# Editing an antibody Fv against a ribosome-associated heat shock protein

The target was a Sphingomonadales ribosome-associated heat shock protein implicated in recycling the 50S subunit, possibly just one domain of it.

Target sequence: MRLDRLLVYLRLARTRSRACAFIEEGHIRLNGRHVRRAKEEIGIGDILVLPWGDGVRIIEILSLPDRRGPPGMARSHYRELDRSAQSAIAPNQTDD

Starting Fv, numbered sequentially along each chain: VH: EVQLLESGGGLVQPGGSLRLSCAASGFTSSLYGMNWVRQAPGKGLEWVSSIFKSGGSTYYADSVKGRFTISRDNSKNTLYLQMNSLRAEDTAVYYCAGGDTAGFMDVWGQGTTVTVSS VL: DIQMTQSPSSLSASVGDRVTITCRSSQRVLIWLNWYQQKPGKAPKLLIFVASNLHSGVPSRFRGSGSETDFTLTISGLQPEDSATYYCQQDFSDPYTFGGGTKVEIK

Backbone model:
């Protein structure tokens, strides 16, 4: 399915227009490569790396959504892959 | 825990060939990018080649295009670099490097030395 | 190709000092810049990924910052074990080029 539509359906972008802009600027990494086409094909087992807050999210696609559903349904289509992102700050930080 | 071990380095004459191997142990199917990075004696790091899990997409530094071929055998958890038409400037320590989930170079092997000399 | 220029090429500092290493790319790499540490005779070690994210097990005295074309690595409270060569590397666009390195020496 198209990457721009997937981002909207998974609630990783609010609108198709924002998703397209984000992809075309090269913010998204698909299977280790930066992609720049909003219509980039994405499928089950693909890995996305995307900026999120001051870190990154790494997600594996488990199934393809057919619509923008509730947050719980959106999360059922992917899993988070563990990678602790940590800014170099503050001596009192907790180990992750 | 992923560990990487390179082998196949040695002394070779200009124009010769070598095949480097990088064996992964603890390697999971979630590794999505594997790389060769080299370092000439007393010099900095130079990216050589990358291969990505999905689709077998391969990328090469201009200095090695047409001479080097990266490949992987997922059934053996092994990365390869076939080096043909070797030149003196290819003399370096060759590292394999890769990520456990996202293709960053967070796991490195110890390196194998290639010397190209007459 | 995107060229990565590190500055300085070398520096000497005392234990406890704050040191700053800069990396400039010839084209925009957004936030897609990594930092590595390499000690003599050893493989490189990932320190920071995506400009500012500490890799697992890296001490909190290391900090990365910057975006677009201008990036810095800061070591606050330099320790003897930080004596090494540091490399930046962009992984935004192939070829995934490294900077020329910055050698950090104690004293």
């Amino acid at each position: 399915m198209r990457l721009d539509r997937l981002l909207v359906y998974l609630r990783l972008a609010r609108t198709r227009s924002r998703a397209c802009a984000f992809i075309e600027e090269g913010h998204i990494r698909l299977n280790g490569r930066h992609v720049r086409r909003a219509k980039e094909e994405i499928g089950i087992g693909d890995i996305l790396v995307l900026p999120w807050g001051d870190g990154v999210r790494i997600i594996e696609i488990l199934s393809l959504p057919d619509r923008r559903g509730p947050p719980g349904m959106a999360r059922s289509h992917y899993r988070e892959l563990d990678r602790s992102a940590q800014s170099a700050i503050a001596p009192n930080q907790t180990d992750d | 825990e992923v560990q990487l071990l390179e082998s196949g380095g040695g002394l070779v004459q200009p124009g010769g060939s070598l095949r480097l191997s990088c064996a992964a142990s603890g390697f999971t199917s979630s590794l999505y990018g594997m790389n060769w990075v080299r370092q000439a004696p007393g010099k900095g790091l130079e990216w050589v080649s990358s291969i990505f899990k999905s689709g077998g997409s391969t990328y090469y530094a201009d200095s090695v295009k047409g001479r080097f071929t990266i490949s992987r055998d997922n059934s053996k958890n092994t990365l390869y670099l076939q080096m043909n038409s070797l030149r003196a400037e290819d003399t370096a320590v060759y590292y394999c490097a890769g990520g456990d989930t996202a293709g960053f170079m967070d796991v490195w092997g110890q390196g194998t030395t290639v010397t190209v000399s007459s | 190709d995107i060229q990565m220029t590190q500055s300085p090429s070398s520096l000497s500092a005392s234990v406890g000092d704050r040191v700053t290493i800069t990396c400039r790319s010839s084209q925009r790499v957004l936030i897609w810049l990594n930092w590595y540490q390499q000690k003599p005779g050893k493989a490189p070690k990932l320190l920071i990924f995506v400009a500012s994210n500490l890799h697992s097990g890296v001490p909190s005295r290391f900090r990365g910052s910057g975006s677009e074309t201008d990036f810095t690595l800061t070591i606050s409270g330099l320790q003897p074990e930080d004596s090494a060569t540091y490399y930046c590397q962009q992984d935004f666009s192939d070829p995934y080029t490294f900077g020329g390195g910055t050698k950090v020496e104690i004293k």

Every structure and outcome here was computed, and none was tested by experiment.

## Step 1: heavy Y32R, G103Y and F104A

In CDR-H1, heavy Tyr32 lay against target Ile47. In CDR-H3, heavy Gly103 made a backbone hydrogen bond to target Arg29, which heavy Phe104 also touched.

The model estimated that these replacements sharply diminished binding relative to the parent, the best design so far. No reliable pose emerged. Lost aromatic packing or crowding at the former glycine could have been responsible.

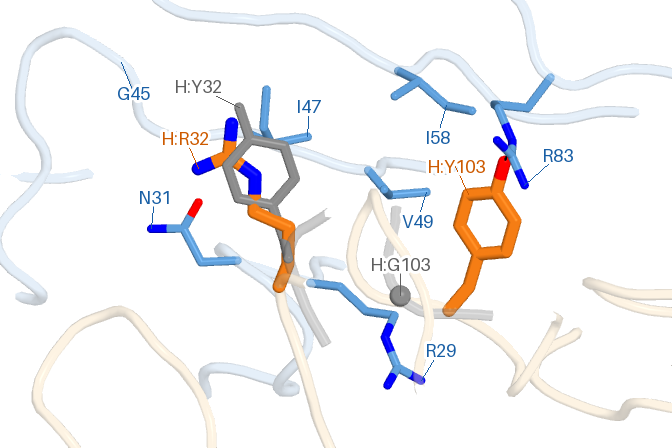
Heavy Y32R and G103Y with target Arg29, Ile47 and Arg83, showing old side chains in gray, new ones in orange and target residues in blue. Each close-up shows one of several predicted models, with close polar atoms joined by dashes; the text counts only contacts that most of the models share.

## Step 2: heavy F52I and F104W, light W32F

Heavy Phe52 in CDR-H2 rested on target Gly32 and Arg33, and heavy Phe104 on target Arg29. Light Trp32 in CDR-L1 spanned target His27, Arg29, His34, Val49 and Pro51.

Predicted affinity was badly compromised, and the binding geometry became uncertain. All three side chains stayed hydrophobic, which suggested that size and shape mattered too.

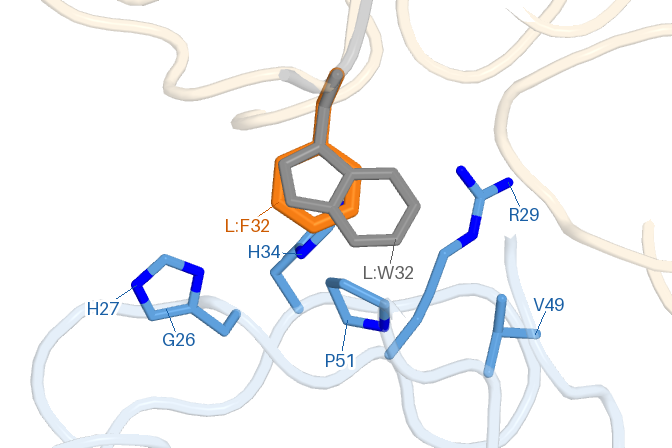
Light W32F, laid onto the parent's pose, with target His27, Arg29, His34, Val49 and Pro51.

## Step 3: light W32H

Here histidine alone replaced light Trp32, whose indole covered target Val49 and Pro51 and the neighboring histidines and arginine.

With this replacement, the binder was expected to bind far worse, and the model could not place it with confidence. The small, polar ring probably could not cover such a broad patch.

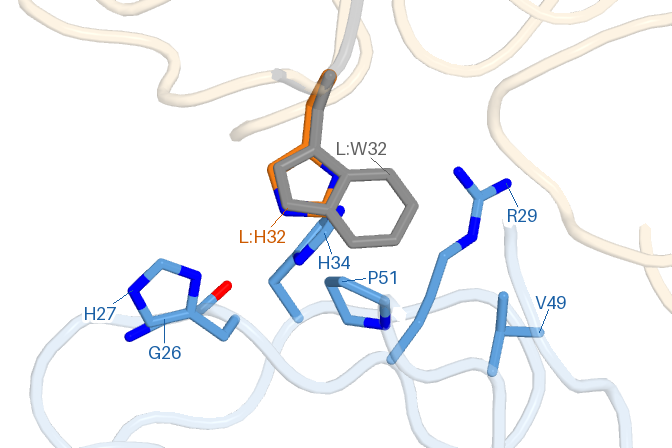
Light W32H, overlaid on the parent's pose, with target His27, Arg29, Val49 and Pro51.

## Step 4: heavy D106E, light W32Q and F92H

Heavy Asp106 in CDR-H3 formed a salt bridge with target Arg83. Light Phe92 in CDR-L3 contacted target Gly26, His34 and Arg36, sharing the histidine with light Trp32.

With these replacements in place, the modelled binder plausibly bound much worse, and it had no dependable pose. Losing the indole may have been enough, so the other two replacements could not be judged.

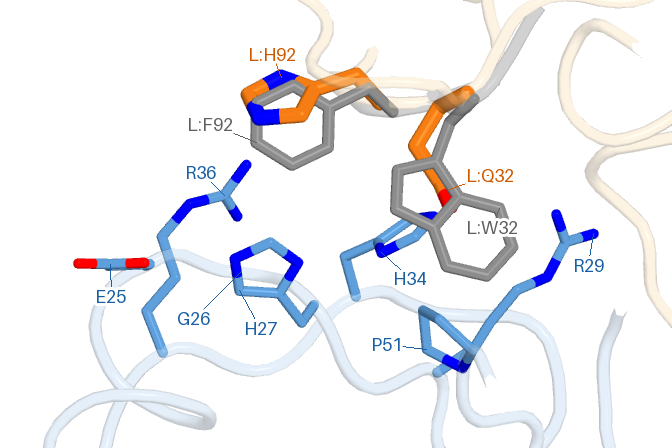
Light W32Q and F92H, laid onto the parent's pose, with target Gly26, Arg29, His34 and Arg36.

## Step 5: heavy Y32K, light W32K and L54K

Lysines replaced heavy Tyr32 on target Ile47, light Trp32 on its broad patch, and light Leu54 in CDR-L2. The leucine touched target Gln86 and Ala88 and shared a backbone hydrogen bond with the glutamine.

In their presence, predicted binding appeared greatly diminished, with no settled arrangement. Trading hydrophobic surface for positive charge likely suited this arginine-rich site poorly.

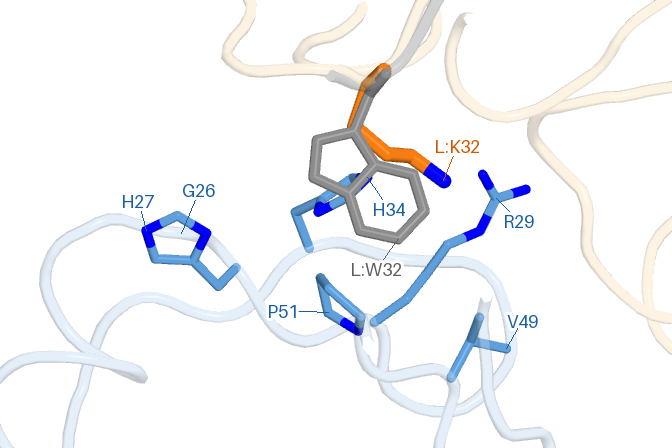
Light W32K, overlaid on the parent's pose, with target His27, Arg29, His34 and Val49.

## Step 6: light W32K

The lysine was next tried by itself at light Trp32, which lay on target Arg29, Val49 and Pro51, among others.

The model estimated a steep loss of binding and again found no trustworthy pose. A flexible cation and a small ring had now each fared badly alone, pointing to a need for tryptophan's large, flat surface.

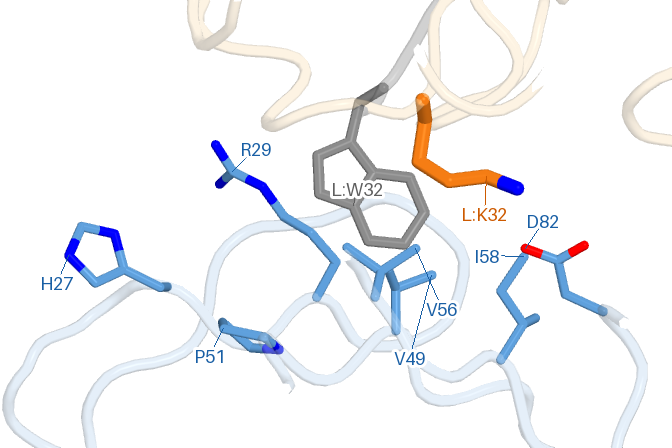
Light W32K with target His27, Arg29, Val49, Pro51 and Val56.

## Step 7: heavy Y59R, light L30R and L54R

Heavy Tyr59 in CDR-H2 leaned on target Arg33, light Leu30 in CDR-L1 on target His27, and light Leu54 on target Gln86 and Ala88.

Predicted affinity was severely compromised, and the complex could not be modelled reliably, even with light Trp32 intact. Charge repulsion, perhaps at target Arg33, was one possible cause.

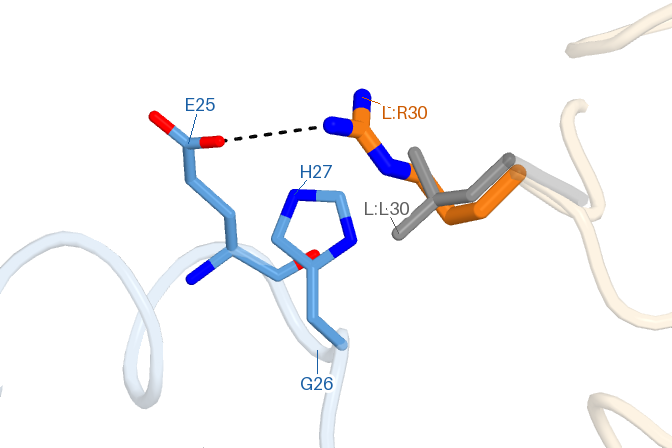
Light L30R with target Glu25, Gly26 and His27.

## Step 8: heavy F52T, light W32H and D91N

Heavy Phe52 covered target Gly32 and Arg33. In CDR-L3, light Asp91 made a backbone hydrogen bond to target His34 and a salt bridge to target Arg29, both also touched by light Trp32.

The variant was expected to bind far worse, and its pose was unresolved. Asparagine could not preserve a salt bridge, but light W32H alone had already done comparable harm. The starting design remained the parent.

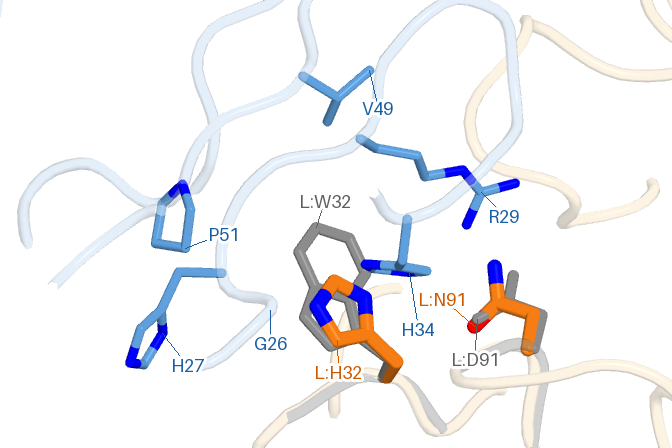
Light W32H and D91N, laid onto the parent's pose, with target His27, Arg29 and His34.

## Step 9: heavy F52Y, G55D and G99S

Heavy Phe52 sat against target Gly32 and Arg33. Neither heavy Gly55 in CDR-H2 nor heavy Gly99 in CDR-H3 had a lasting target contact.

With these replacements, the modelled binder plausibly bound better, and it became the parent. Heavy Tyr52 stayed on target Arg33, heavy Asp55 formed a salt bridge to it, and heavy Ser99 made no steady contact.

The pose also shifted. Heavy Ala102 gained a backbone hydrogen bond to target Arg29, heavy Phe104 reached target Arg83, and light Asn53 bonded to the backbone of target Asp54. Heavy Thr101 left target Leu81, and light Trp32 left target Val49. Charge pairing may have helped, but no replacement was tested alone.

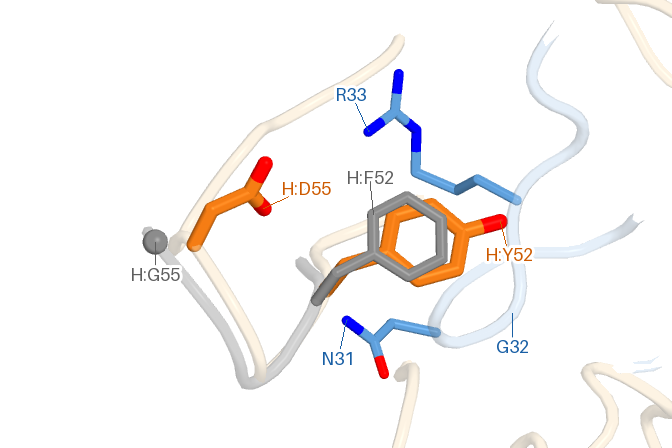
Heavy F52Y and G55D with target Asn31, Gly32 and Arg33.

## Step 10: heavy F104Y

This replacement added a hydroxyl to heavy Phe104, which now touched target Arg29 and Arg83.

In its presence, predicted binding appeared strongly diminished. The tyrosine only grazed target Arg83, and the binder moved, pulling heavy Tyr59 off target Arg33 and heavy Ala102 off target Ile58. The position seemed to need a close fit, consistent with the earlier alanine and tryptophan variants, though those carried other changes.

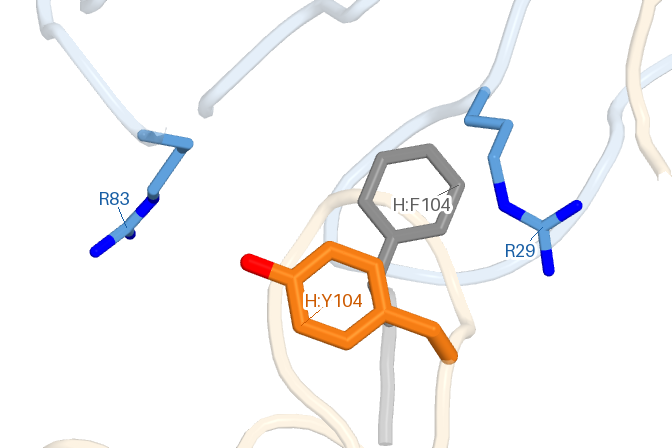
Heavy F104Y with target Arg29 and Arg83.

## Step 11: heavy F27Y and A102Y, light F92Q

Heavy Phe27 in CDR-H1 brushed target Gln86. Heavy Ala102 touched target Ile58 and hydrogen-bonded through its backbone to target Arg29. Light Phe92 lay on target Gly26, His34 and Arg36, with a backbone bond to the arginine.

The model estimated that this set greatly diminished binding. Heavy Tyr102 added contacts with target Val49 and Arg83, but heavy Tyr27 held nothing and light Gln92 kept only its backbone bond. Heavy Tyr59 and light Asn53 lost their partners. The missing CDR-L3 ring or extra CDR-H3 bulk may have outweighed the gains.

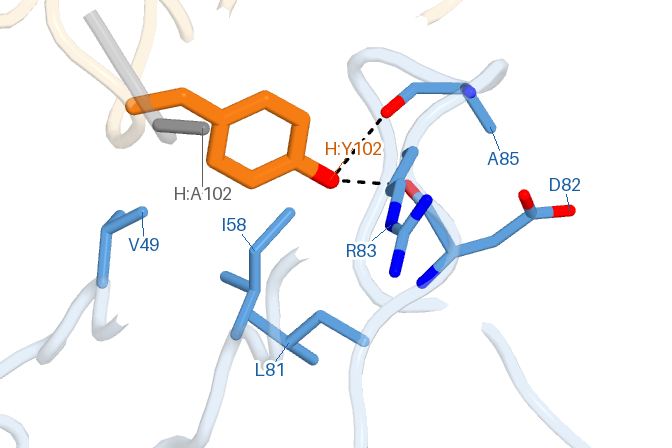
Heavy A102Y with target Val49, Ile58 and Arg83.

## Step 12: heavy T101V

Heavy Thr101 in CDR-H3 only skimmed target Gly32, Ile47, Val49 and Ile58.

Predicted affinity was greatly improved, and this variant became the parent. Valine settled against target Ile47, Ile58, Arg83 and Ala85. Elsewhere, light Val50 reached target Gly55, and light Asp94 formed a salt bridge with target Arg33. Swapping a hydroxyl for a methyl probably let a side chain of nearly the same shape fit the isoleucines without burying a polar group.

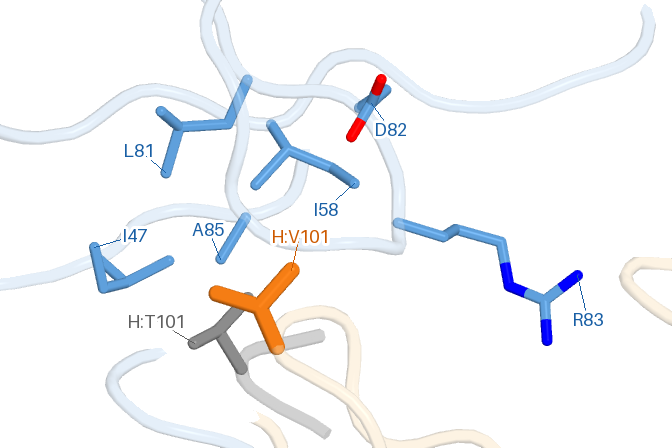
Heavy T101V with target Ile47, Ile58, Arg83 and Ala85.

## Step 13: light L30Y

Light Leu30 rested against His27, in a target loop.

With tyrosine there, the binder was expected to bind about equally well, so the parent was kept. The ring touched the same histidine, while light Phe92 lost contact with target His34. The larger side chain apparently found nothing more to grip.

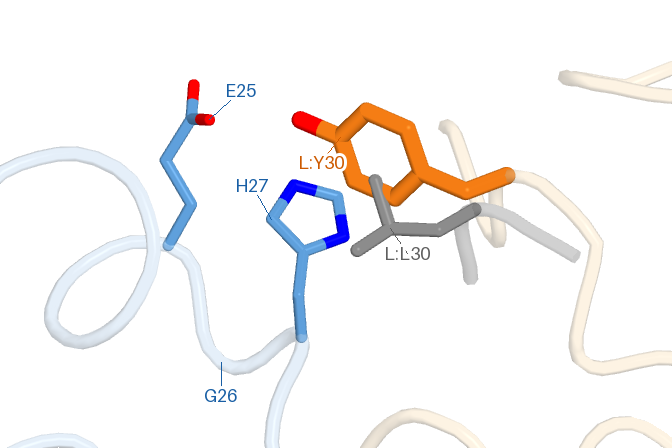
Light L30Y with target Glu25, Gly26 and His27.

## Step 14: heavy F104Y, light N53E and Y96E

Heavy Phe104 lay on target Arg83. Light Asn53 in CDR-L2 hydrogen-bonded to the backbone of target Asp54, and light Tyr96 in CDR-L3 grazed target Gly32.

With these replacements, the modelled binder plausibly bound much worse. Heavy Tyr104 and light Glu96 had no stable contacts, light Glu53 lost the hydrogen bond, and the pose shifted, taking heavy Val101 off target Ala85. A carboxylate beside target Asp54 was probably unwelcome, although heavy F104Y had been damaging alone.

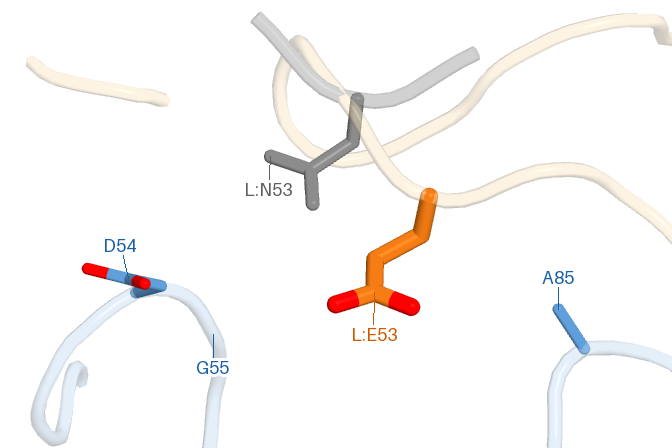
Light N53E with target Asp54, Gly55 and Ala85.

## Step 15: heavy G33S, light N53Q and H55N

Heavy Gly33 in CDR-H1 had no steady target contact. In CDR-L2, light Asn53 hydrogen-bonded to the backbone of target Asp54, and light His55 to target Arg83.

In the presence of these replacements, predicted binding appeared enhanced, giving a new parent. Both hydrogen bonds survived, and light Gln53 also lay against target Asp54 and Gly55. Heavy Ser33 stayed clear of the target. Light Phe92 gained packing on target Arg36, while light Val50 and Asp91 lost contacts. Glutamine's longer, neutral side chain may have helped, but its share could not be isolated.

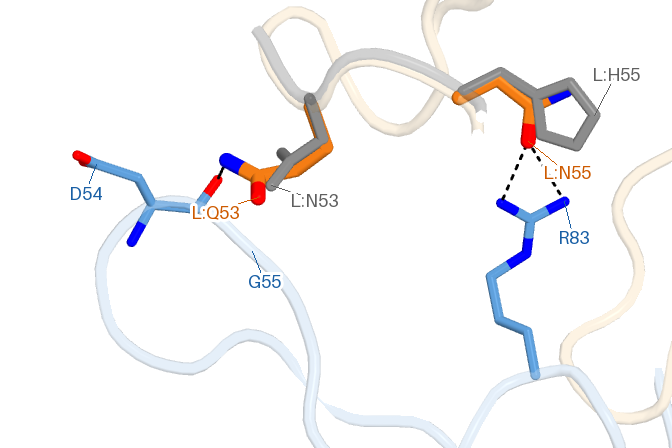
Light N53Q and H55N with target Asp54, Gly55 and Arg83.

## Step 16: heavy A102T and D106N, light N55H

Heavy Ala102 touched target Ile58 and bonded through its backbone to target Arg29. Target Arg83 was held by a salt bridge from heavy Asp106 and a hydrogen bond from light Asn55.

The model estimated a large drop in binding, and the parent was kept. Heavy Thr102 preserved the alanine's contacts and added target Val49, but neither heavy Asn106 nor light His55 held the target. Heavy Val101 also left target Ile58. Since histidine had bonded to target Arg83 in earlier parents, the lost charge was a likelier culprit than that reversion, though the threonine may have contributed.

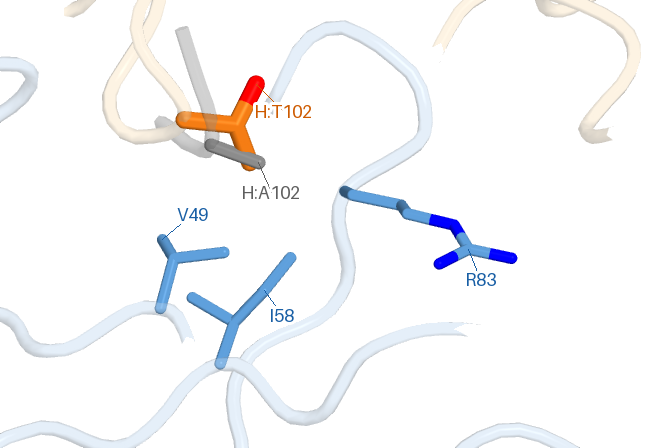
Heavy A102T with target Val49, Ile58 and Arg83.

## The best design

The design from step 15 was the best overall, with a confidently modelled interface and far better predicted binding than the start. It carried heavy G33S, F52Y, G55D, G99S and T101V, plus light N53Q and H55N. The salt bridge from heavy Asp55 was no longer among its steady contacts.

Final sequence: VH: EVQLLESGGGLVQPGGSLRLSCAASGFTSSLYSMNWVRQAPGKGLEWVSSIYKSDGSTYYADSVKGRFTISRDNSKNTLYLQMNSLRAEDTAVYYCAGSDVAGFMDVWGQGTTVTVSS VL: DIQMTQSPSSLSASVGDRVTITCRSSQRVLIWLNWYQQKPGKAPKLLIFVASQLNSGVPSRFRGSGSETDFTLTISGLQPEDSATYYCQQDFSDPYTFGGGTKVEIK

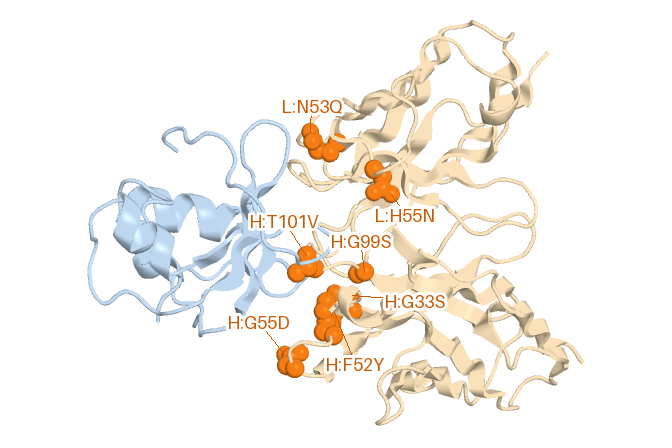
The whole final complex, with the target in pale blue, the binder in pale orange and side chains that differ from the start as orange spheres.

## What this target wants from a binder

The predictions favored well-fitted hydrophobic side chains on the target's strands. The clearest cases were light Trp32 over target Arg29, Val49 and Pro51, and heavy Val101 against target Ile47 and Ile58. Beside the valine, small heavy Ala102 supplied a backbone bond to target Arg29.

They also favored pairing each key target arginine with an acid and a ring. Target Arg29 had light Asp91 and Trp32, target Arg33 had light Asp94 and heavy Tyr52 and Tyr59, and target Arg83 had heavy Asp100, Asp106 and Phe104. The best design also kept light Phe92 on target His34 and Arg36, and used neutral amides at light 53 and 55 for hydrogen bonds. Light 30 accepted leucine or tyrosine.

The predictions argued most directly against smaller or charged residues at light 32 and a hydroxyl at heavy 104. On weaker evidence from combined replacements, they disfavored added positive charge, neutralizing the arginine-binding aspartates, enlarging heavy 102, losing the phenylalanine at light 92 and placing an acid beside target Asp54.